# Tuning a nanobody against an IS110 family transposase

Target, an IS110 family transposase from Rhodobacterales (possibly a single domain): MKDTIGIDISKDKLDAYWLAKEEHKQFSNDKKGVKALALWAATTGVSRVIFESTGIYHRCVETGLAQHAIGFSRVNPRQARRFGEGAGQLAKTDRVDAVMLAKWGRYYS

Starting nanobody: QVQLQESGGGLVQAGGSLRLSCAASGSTSNINVMGWYRQAPGKQREFVAISDTDLSLLAGSVKGRFTISRDNAKNTVYLQMNSLEPEDTAVYYCNVRLNGQQYWGQGTQVTVSA

Modelled complex:
């Protein structure tokens, strides 16, 4: 099975989940935090980093991942929600999180 | 295109030291990340040490014994390996990340005898 990192991107925070190790890490959503996330991702050997398109807040993450040659996939928010609901991991009121995104990446990326 | 030239491997007794070097040549503008990975027989390649322009990370198994450094003017990364143990025996690979792509060296053998 492929190993992945899911990232729940917000205005100020990046919440990352490394699927194989079941490890959570948090980084700031700015230039410094994105560099730290990308360097950490390089140490893990994961095949992909997965995140939703979240308006404008994912731009810094994309740039930093690309600069560090980390493979990534953007997921449509509706597609990510449907995956979580179909897998029985997301109630109608729950939000898609980093864990769900990492699991999505195992199957679809 | 980027070419990587590794050197410094060899046979050493436990407790000894080696210094690995990796020089990048070719289209080397904007090298962002340089680092070292290793692969022991029958095991998967594992992270050893990595450095971008600001930060360095070392694997927990080598902290206190190994040091990574860079000479950006020469596009060269070094791995100073002290207090070597038989478990450090592996092929060590240089990795460079530049312009959204990864490049790997051919590997250099490090063998630590008891």
């Amino acid at each position: 099975m492929k190993d992945t990192i899911g990232i729940d991107i917000s205005k100020d925070k990046l919440d990352a989940y490394w699927l194989a190790k079941e490890e959570h890490k948090q980084f700031s959503n700015d230039k410094k935090g994105v560099k730290a996330l990308a360097l950490w991702a390089a140490t893990t050997g994961v095949s992909r980093v997965i995140f939703e398109s979240t308006g404008i807040y994912h731009r810094c993450v994309e740039t930093g991942l690309a600069q560090h040659a980390i493979g990534f996939s953007r997921v449509n928010p509706r597609q990510a929600r449907r995956f979580g609901e179909g897998a029985g991991q997301l109630a109608k009121t729950d939000r898609v999180d980093a864990v769900m995104l990492a699991k999505w990446g195992r199957y679809y990326s | 295109q980027v070419q990587l030239q590794e050197s410094g491997g060899g046979l050493v007794q436990a407790g000894g030291s080696l210094r690995l070097s990796c020089a990048a040549s070719g289209s080397t503008s904007n090298i962002n990340v340089m680092g070292w990975y290793r692969q022991a027989p029958g095991k998967q390649r594992e992270f050893v040490a990595i450095s971008d322009t600001d930060l360095s990370l070392l694997a927990g198994s080598v902290k206190g014994r190994f040091t990574i450094s860079r000479d950006n003017a020469k596009n060269t990364v070094y791995l100073q390996m002290n207090s070597l143990e038989p478990e450090d025996t592996a092929v060590y690979y240089c990795n460079v990340r530049l312009n959204g792509q990864q490049y790997w060296g051919q590997g250099t053998q490090v063998t630590v005898s008891a």

The site is mostly helical. One stretch of the target presents Lys35, Ala36, Leu39, Ala42 and Thr43, and another presents Gln67, His68 and the loop residue Ala69. Nanobody residues are numbered sequentially along the chain, without an antibody numbering scheme.

In the starting nanobody, CDR2 residues Ile50, Asp52, Leu55 and Leu57 gather around target Leu39, while Thr53 and Asp54 meet Lys35. Asn32 and Val33 of CDR1 face Gln67 and His68, and Arg97 of CDR3 reaches Ala42, His68 and Ala69. From the framework, Tyr37 hydrogen-bonds to the backbone of Ala42 and Phe47 rests on Thr43.

All structures and binding effects here are model predictions, and experiments might show otherwise. Each step mutates the current lead, the best design so far, and is compared with it.

## Step 1: I50P + D52R + L55F + L57F

This set of CDR2 mutations underperforms badly in silico. All the replaced residues lie against target Leu39, and the variant cannot be placed on the target with confidence. Proline restricts the backbone, arginine reverses a charge near target Lys35, and the phenylalanines add bulk, so no single cause can be picked out. The starting design remains the current lead.

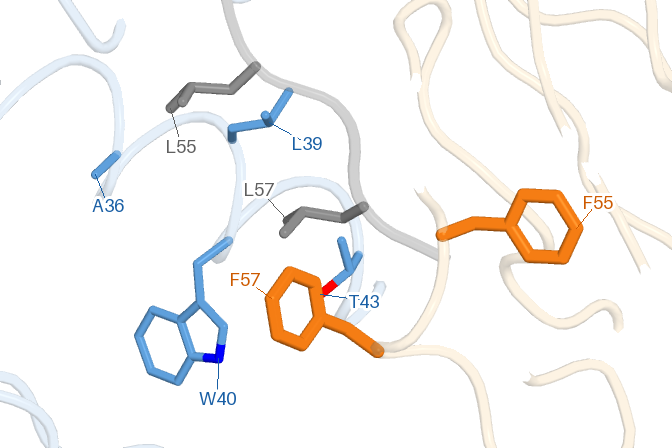
L55F and L57F near target Ala36, Leu39, Trp40 and Thr43, with the variant laid onto the earlier pose, old side chains in gray, new ones in orange and target residues in blue. Here and below, any dashes link polar atoms that lie close in one sampled model; a bond that most other predictions lack is treated as absent in the text.

## Step 2: V33A

Predicted binding is improved by V33A. Val33 in CDR1 packs against target His68, whereas alanine only grazes His68 and Leu39. Binder Asn32 trades its hydrogen bond to the Gln67 backbone for packing, and Asp52 loses its hydrogen bond to His68. These contacts do not explain the gain, though a smaller side chain may ease crowding. The variant becomes the current lead.

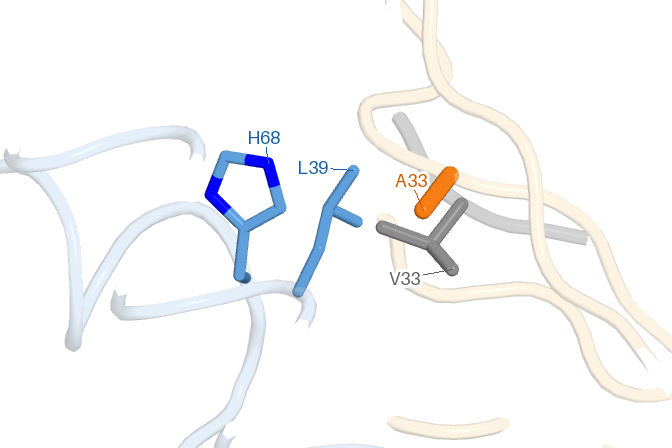
V33A beside target Leu39 and His68.

## Step 3: D52N

The D52N variant is expected to be a stronger binder. Asp52 in CDR2 only packs against target Lys35 and Leu39. Asparagine keeps the Leu39 contact and hydrogen-bonds to His68 and the Lys35 backbone, while binder Asp54 gains packing on Lys35. A neutral amide can both donate and accept hydrogen bonds and is easier to bury than a carboxylate, which probably suits a position beside a leucine. Asn52 is carried forward.

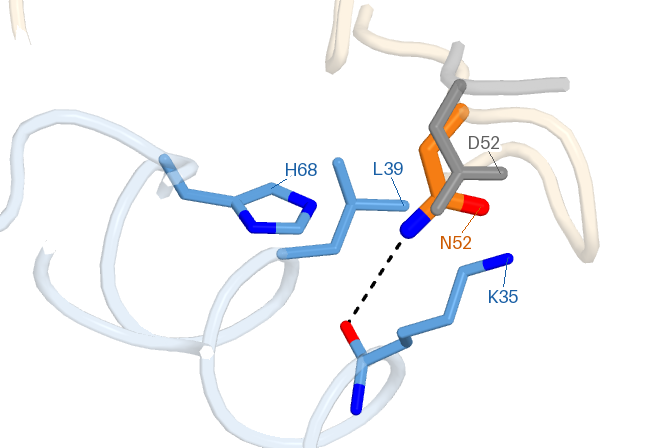
D52N among target Lys35, Leu39 and His68.

## Step 4: Q101R

Q101R leaves predicted binding essentially unchanged. Glutamine and arginine alike only brush target Ala69 from this CDR3 position, so the added charge has no evident partner. The current lead keeps Gln101.

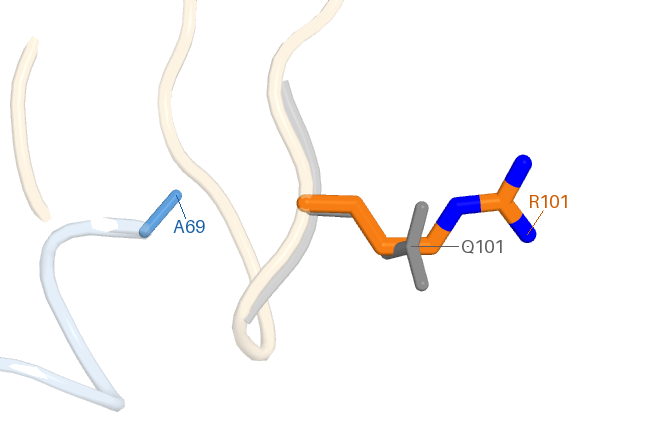
Q101R near target Ala69.

## Step 5: Q102D

Q102D is computed to be strongly unfavorable. Gln102 in CDR3 makes only slight contact with target Ala69, but the aspartate variant adopts a different pose, in which Asp102 grazes target Gln79. So small a lost contact hardly explains the result; the shorter, charged side chain may disturb CDR3 or its approach to the target. Gln102 stays.

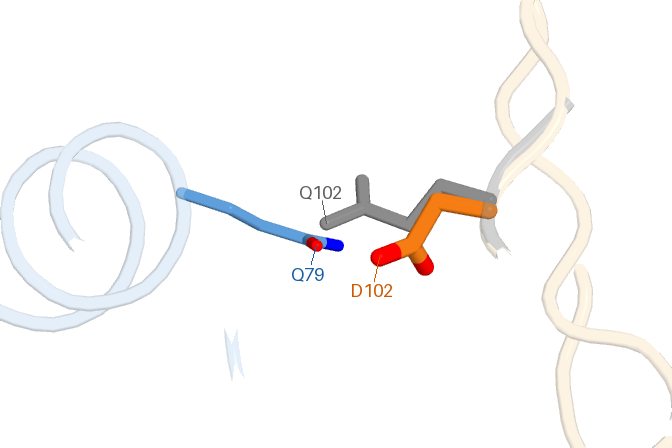
Q102D and target Gln79, with the old binder laid onto the new pose.

## Step 6: N32V + T53D + L58Y + Q101R

Together, these mutations outperform the current lead in silico. In CDR1, Val32 packs against target Gln67 and His68, where asparagine reaches only Gln67. In CDR2, Asp53 gives up threonine's hydrogen bond to target Lys35 and merely skims it, although their charges are complementary. Position 58 has no persistent target contact as leucine or tyrosine, and Arg101 again brushes Ala69.

The broader packing of Val32 is a plausible contributor, but only Q101R has been tested alone, with no clear effect, so no mutation can take the credit. All four enter the current lead.

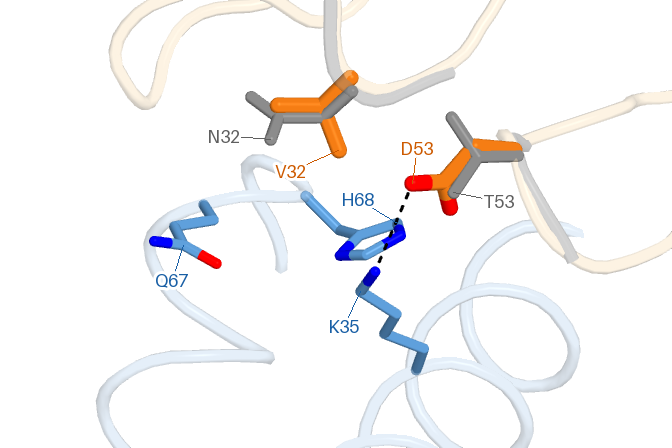
N32V and T53D with target Lys35, Gln67 and His68.

## Step 7: L98V

With L98V, predicted binding stays about the same. Neither side chain at this CDR3 position touches the target consistently, so shortening it has little to act on at the interface. Leu98 is retained.

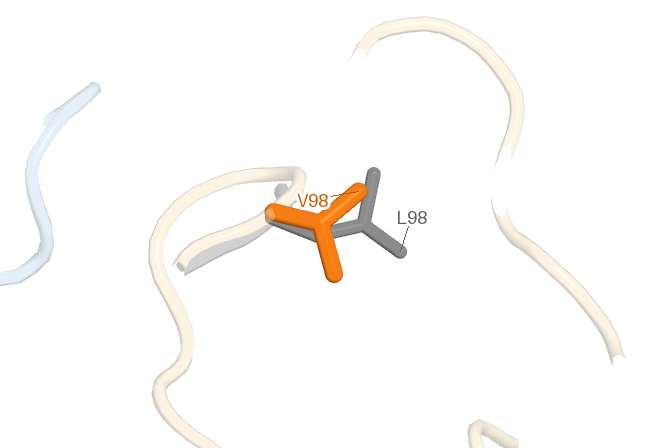
L98V, with no target residue close enough to be drawn.

## Step 8: L57F + R97Y + G100L + R101Q

This combination is expected to be a much weaker binder. In CDR3, Tyr97 still packs against target Ala42 and His68 but lacks arginine's hydrogen bond to the His68 backbone. Binder Asn52 also loses its hydrogen bonds to Lys35 and His68. Phe57 covers the same Leu39, Trp40 and Thr43 as leucine, Leu100 packs on Ala66 and Gln67, which glycine only grazes, and position 101 still skims Ala69.

The lost polar contacts are a likely cost, though no single mutation can be blamed. None is kept.

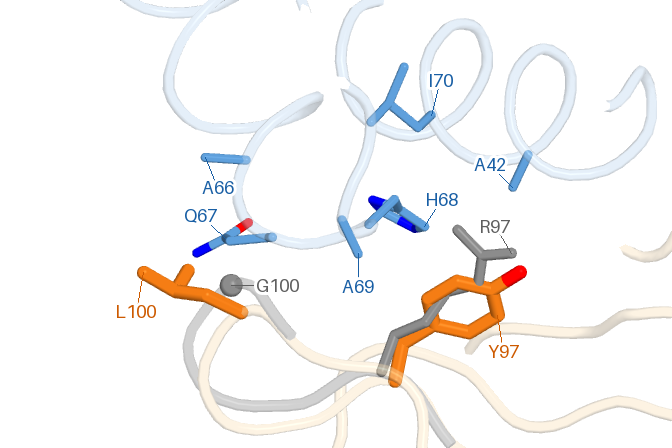
R97Y and G100L near target Ala42, Ala66, Gln67, His68 and Ala69.

## Step 9: S51D

S51D is computed to be roughly neutral. Although it sits between binder Ile50 and Asn52, this CDR2 residue has only glancing contact with target Leu39 as either serine or aspartate. That may be why a charge is tolerated here. The current lead keeps serine.

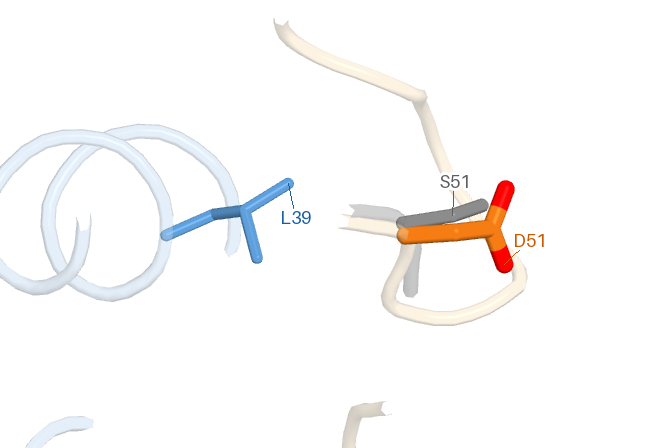
S51D near target Leu39.

## Step 10: N52T

Predicted binding is sharply reduced by N52T. Threonine still packs against target Leu39 but makes none of asparagine's hydrogen bonds to His68 and the Lys35 backbone. Binder Leu55 also loses Ala36 and Leu57 loses Trp40, while Arg97 gains a hydrogen bond to the Ala69 backbone. The short, branched side chain probably cannot bridge the two target stretches as the amide does. Asn52 stays.

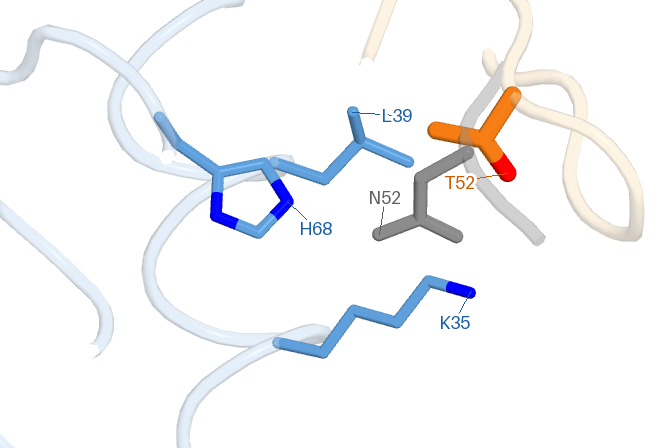
N52T among target Lys35, Leu39 and His68.

## Step 11: R97S

The R97S variant underperforms by a wide margin in silico. Arginine lies along target Ala42 and His68 and hydrogen-bonds to the His68 backbone, whereas serine only grazes Gln67 and His68. Binder Gln102 picks up a hydrogen bond to that backbone, but Asn52 loses its own to Lys35 and His68. Arginine's length and hydrogen-bonding tip appear to help seat the whole interface, a reading consistent with the Tyr97 variant in step 8. Arg97 is retained.

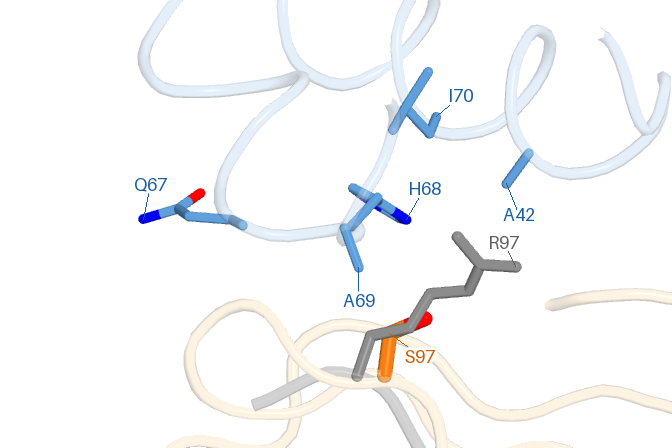
R97S near target Ala42, Gln67, His68 and Ala69.

## Step 12: V32I

V32I makes no clear difference to predicted binding. Isoleucine packs against target Gln67 and His68 just as valine does, and its extra carbon finds no new partner. Either branched hydrophobic residue seems to suit this CDR1 position, and valine stays.

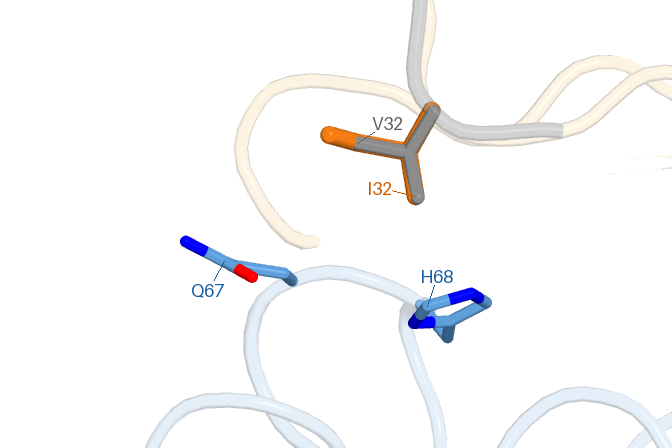
V32I against target Gln67 and His68.

## Step 13: G100T

The G100T variant performs on a par with the current lead in silico. Glycine in CDR3 lightly touches target Ala66, Gln67 and Ala69, while threonine packs against Ala66. There is apparently room for a side chain, but little reward for this contact. Gly100 is kept.

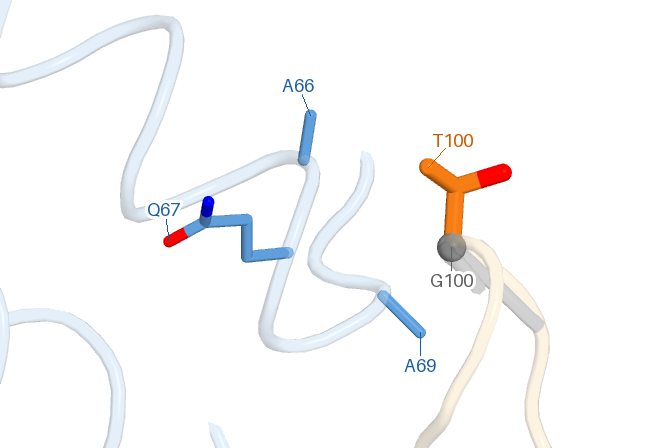
G100T near target Ala66, Gln67 and Ala69.

## Step 14: D53Y

D53Y is computed to be highly unfavorable. Asp53 only skims target Lys35, yet the tyrosine variant has no reliable predicted pose, so contacts cannot show the cause. Both threonine and aspartate fit at this CDR2 position, which suggests that the ring's bulk may be the problem. Asp53 stays.

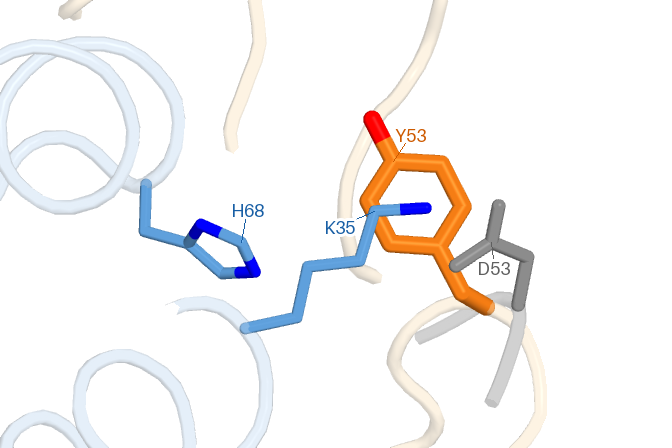
D53Y near target Lys35 and His68, with the variant laid onto the earlier pose.

## Step 15: N52F

With N52F, the nanobody is expected to be a far weaker binder. Phenylalanine packs on target Leu39 and His68 but cannot replace asparagine's hydrogen bonds. Binder Leu55 loses Ala36, and Leu57 loses Trp40 and Thr43, while Arg97 gains a hydrogen bond to the Ala69 backbone. As with threonine, packing alone seems insufficient at position 52, and the ring may also push CDR2 away. The mutation is dropped.

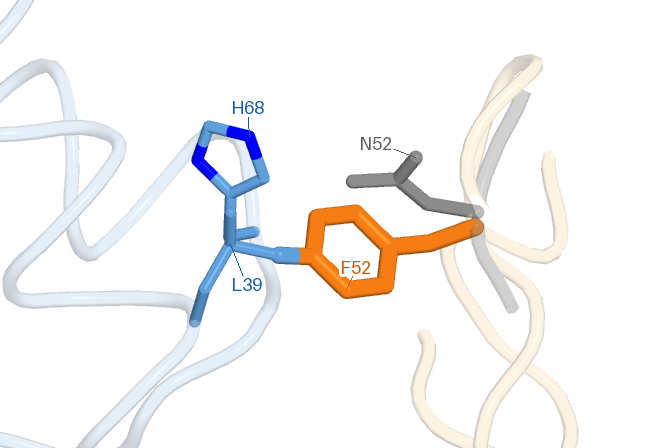
N52F with target Leu39 and His68, with the old binder laid onto the new pose.

## Step 16: D54Q

Predicted binding is about the same after D54Q. Asp54 in CDR2 packs against target Lys35. The longer glutamine keeps that contact, adds packing on target Lys32 and hydrogen-bonds to its backbone. These gains may be offset by losing a negative charge beside the lysines, so more contacts need not mean a better design. The current lead keeps Asp54.

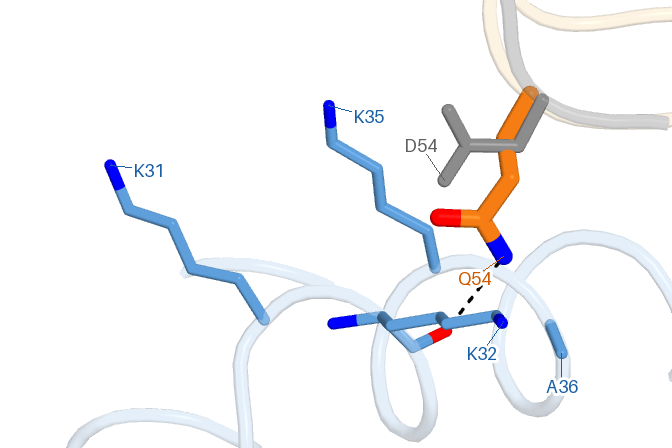
D54Q near target Lys31, Lys32, Lys35 and Ala36.

## Step 17: I50A

I50A greatly reduces predicted binding. Isoleucine in CDR2 packs against target Leu39, whereas alanine only grazes Leu39 and Thr43, and binder Asn52 loses its hydrogen bonds to Lys35 and His68. Removing this hydrophobic bulk probably leaves a gap and loosens the polar contacts next door. Ile50 stays.

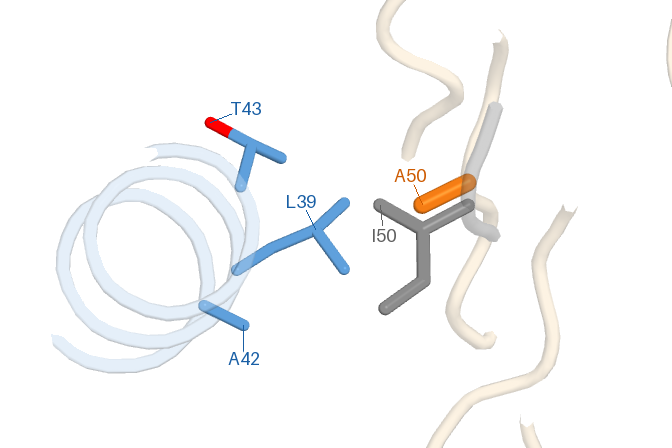
I50A near target Leu39, Ala42 and Thr43.

## Step 18: G100M

G100M is computed to have little effect. Methionine replaces glycine's light contacts with packing against target Ala66, much as threonine does. A longer hydrophobic side chain seems to gain nothing more at this edge of the site, and Gly100 is retained.

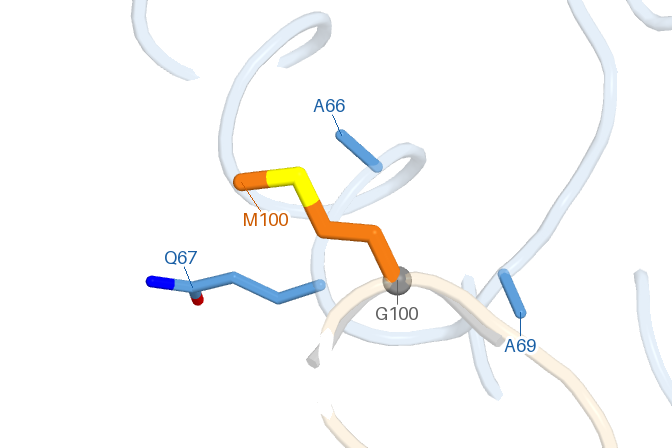
G100M near target Ala66, Gln67 and Ala69.

## The final design

The best design overall is the one from step 6, carrying N32V + V33A + D52N + T53D + L58Y + Q101R. It far outperforms the starting nanobody in silico, and its interface is predicted with confidence.

Final nanobody: QVQLQESGGGLVQAGGSLRLSCAASGSTSNIVAMGWYRQAPGKQREFVAISNDDLSLYAGSVKGRFTISRDNAKNTVYLQMNSLEPEDTAVYYCNVRLNGRQYWGQGTQVTVSA

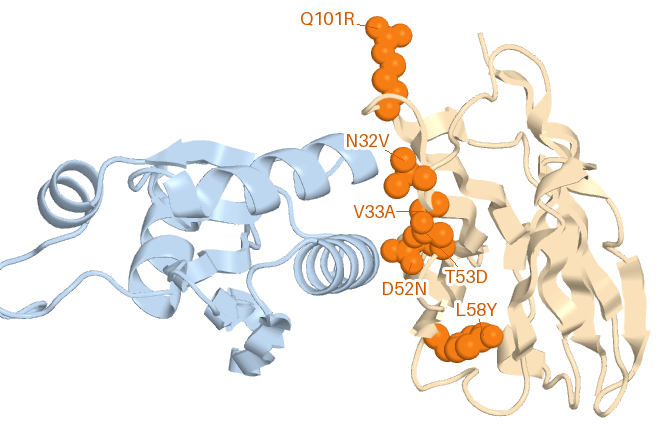
The whole final complex, with the target in pale blue, the binder in pale orange and side chains that differ from the start as orange spheres.

## What this target wants from a binder

The predictions favor hydrophobic cover around target Leu39, held in place by precise hydrogen bonds. Binder Ile50, Leu55 and Leu57 supply the cover, and position 50 needs more bulk than alanine. Framework Tyr37 and Phe47 contact target Ala42 and Thr43, though neither is tested by mutation.

Asparagine is preferred at binder position 52, where its neutral amide links target His68 to the Lys35 backbone. Position 97 favors arginine, long enough to pack on Ala42 and His68 and bond to the His68 backbone. In CDR1, the predictions favor alanine over valine at 33 and accept valine or isoleucine at 32.

The substitutions tried singly at binder positions 51, 54, 98, 100 and 101 change predicted binding little, even when they add contacts. The changes to avoid are shrinking Ile50 or Arg97, replacing Asn52 with a residue that only packs, and placing tyrosine at 53 or aspartate at 102. Those last two show that a position with little target contact can still govern the predicted pose.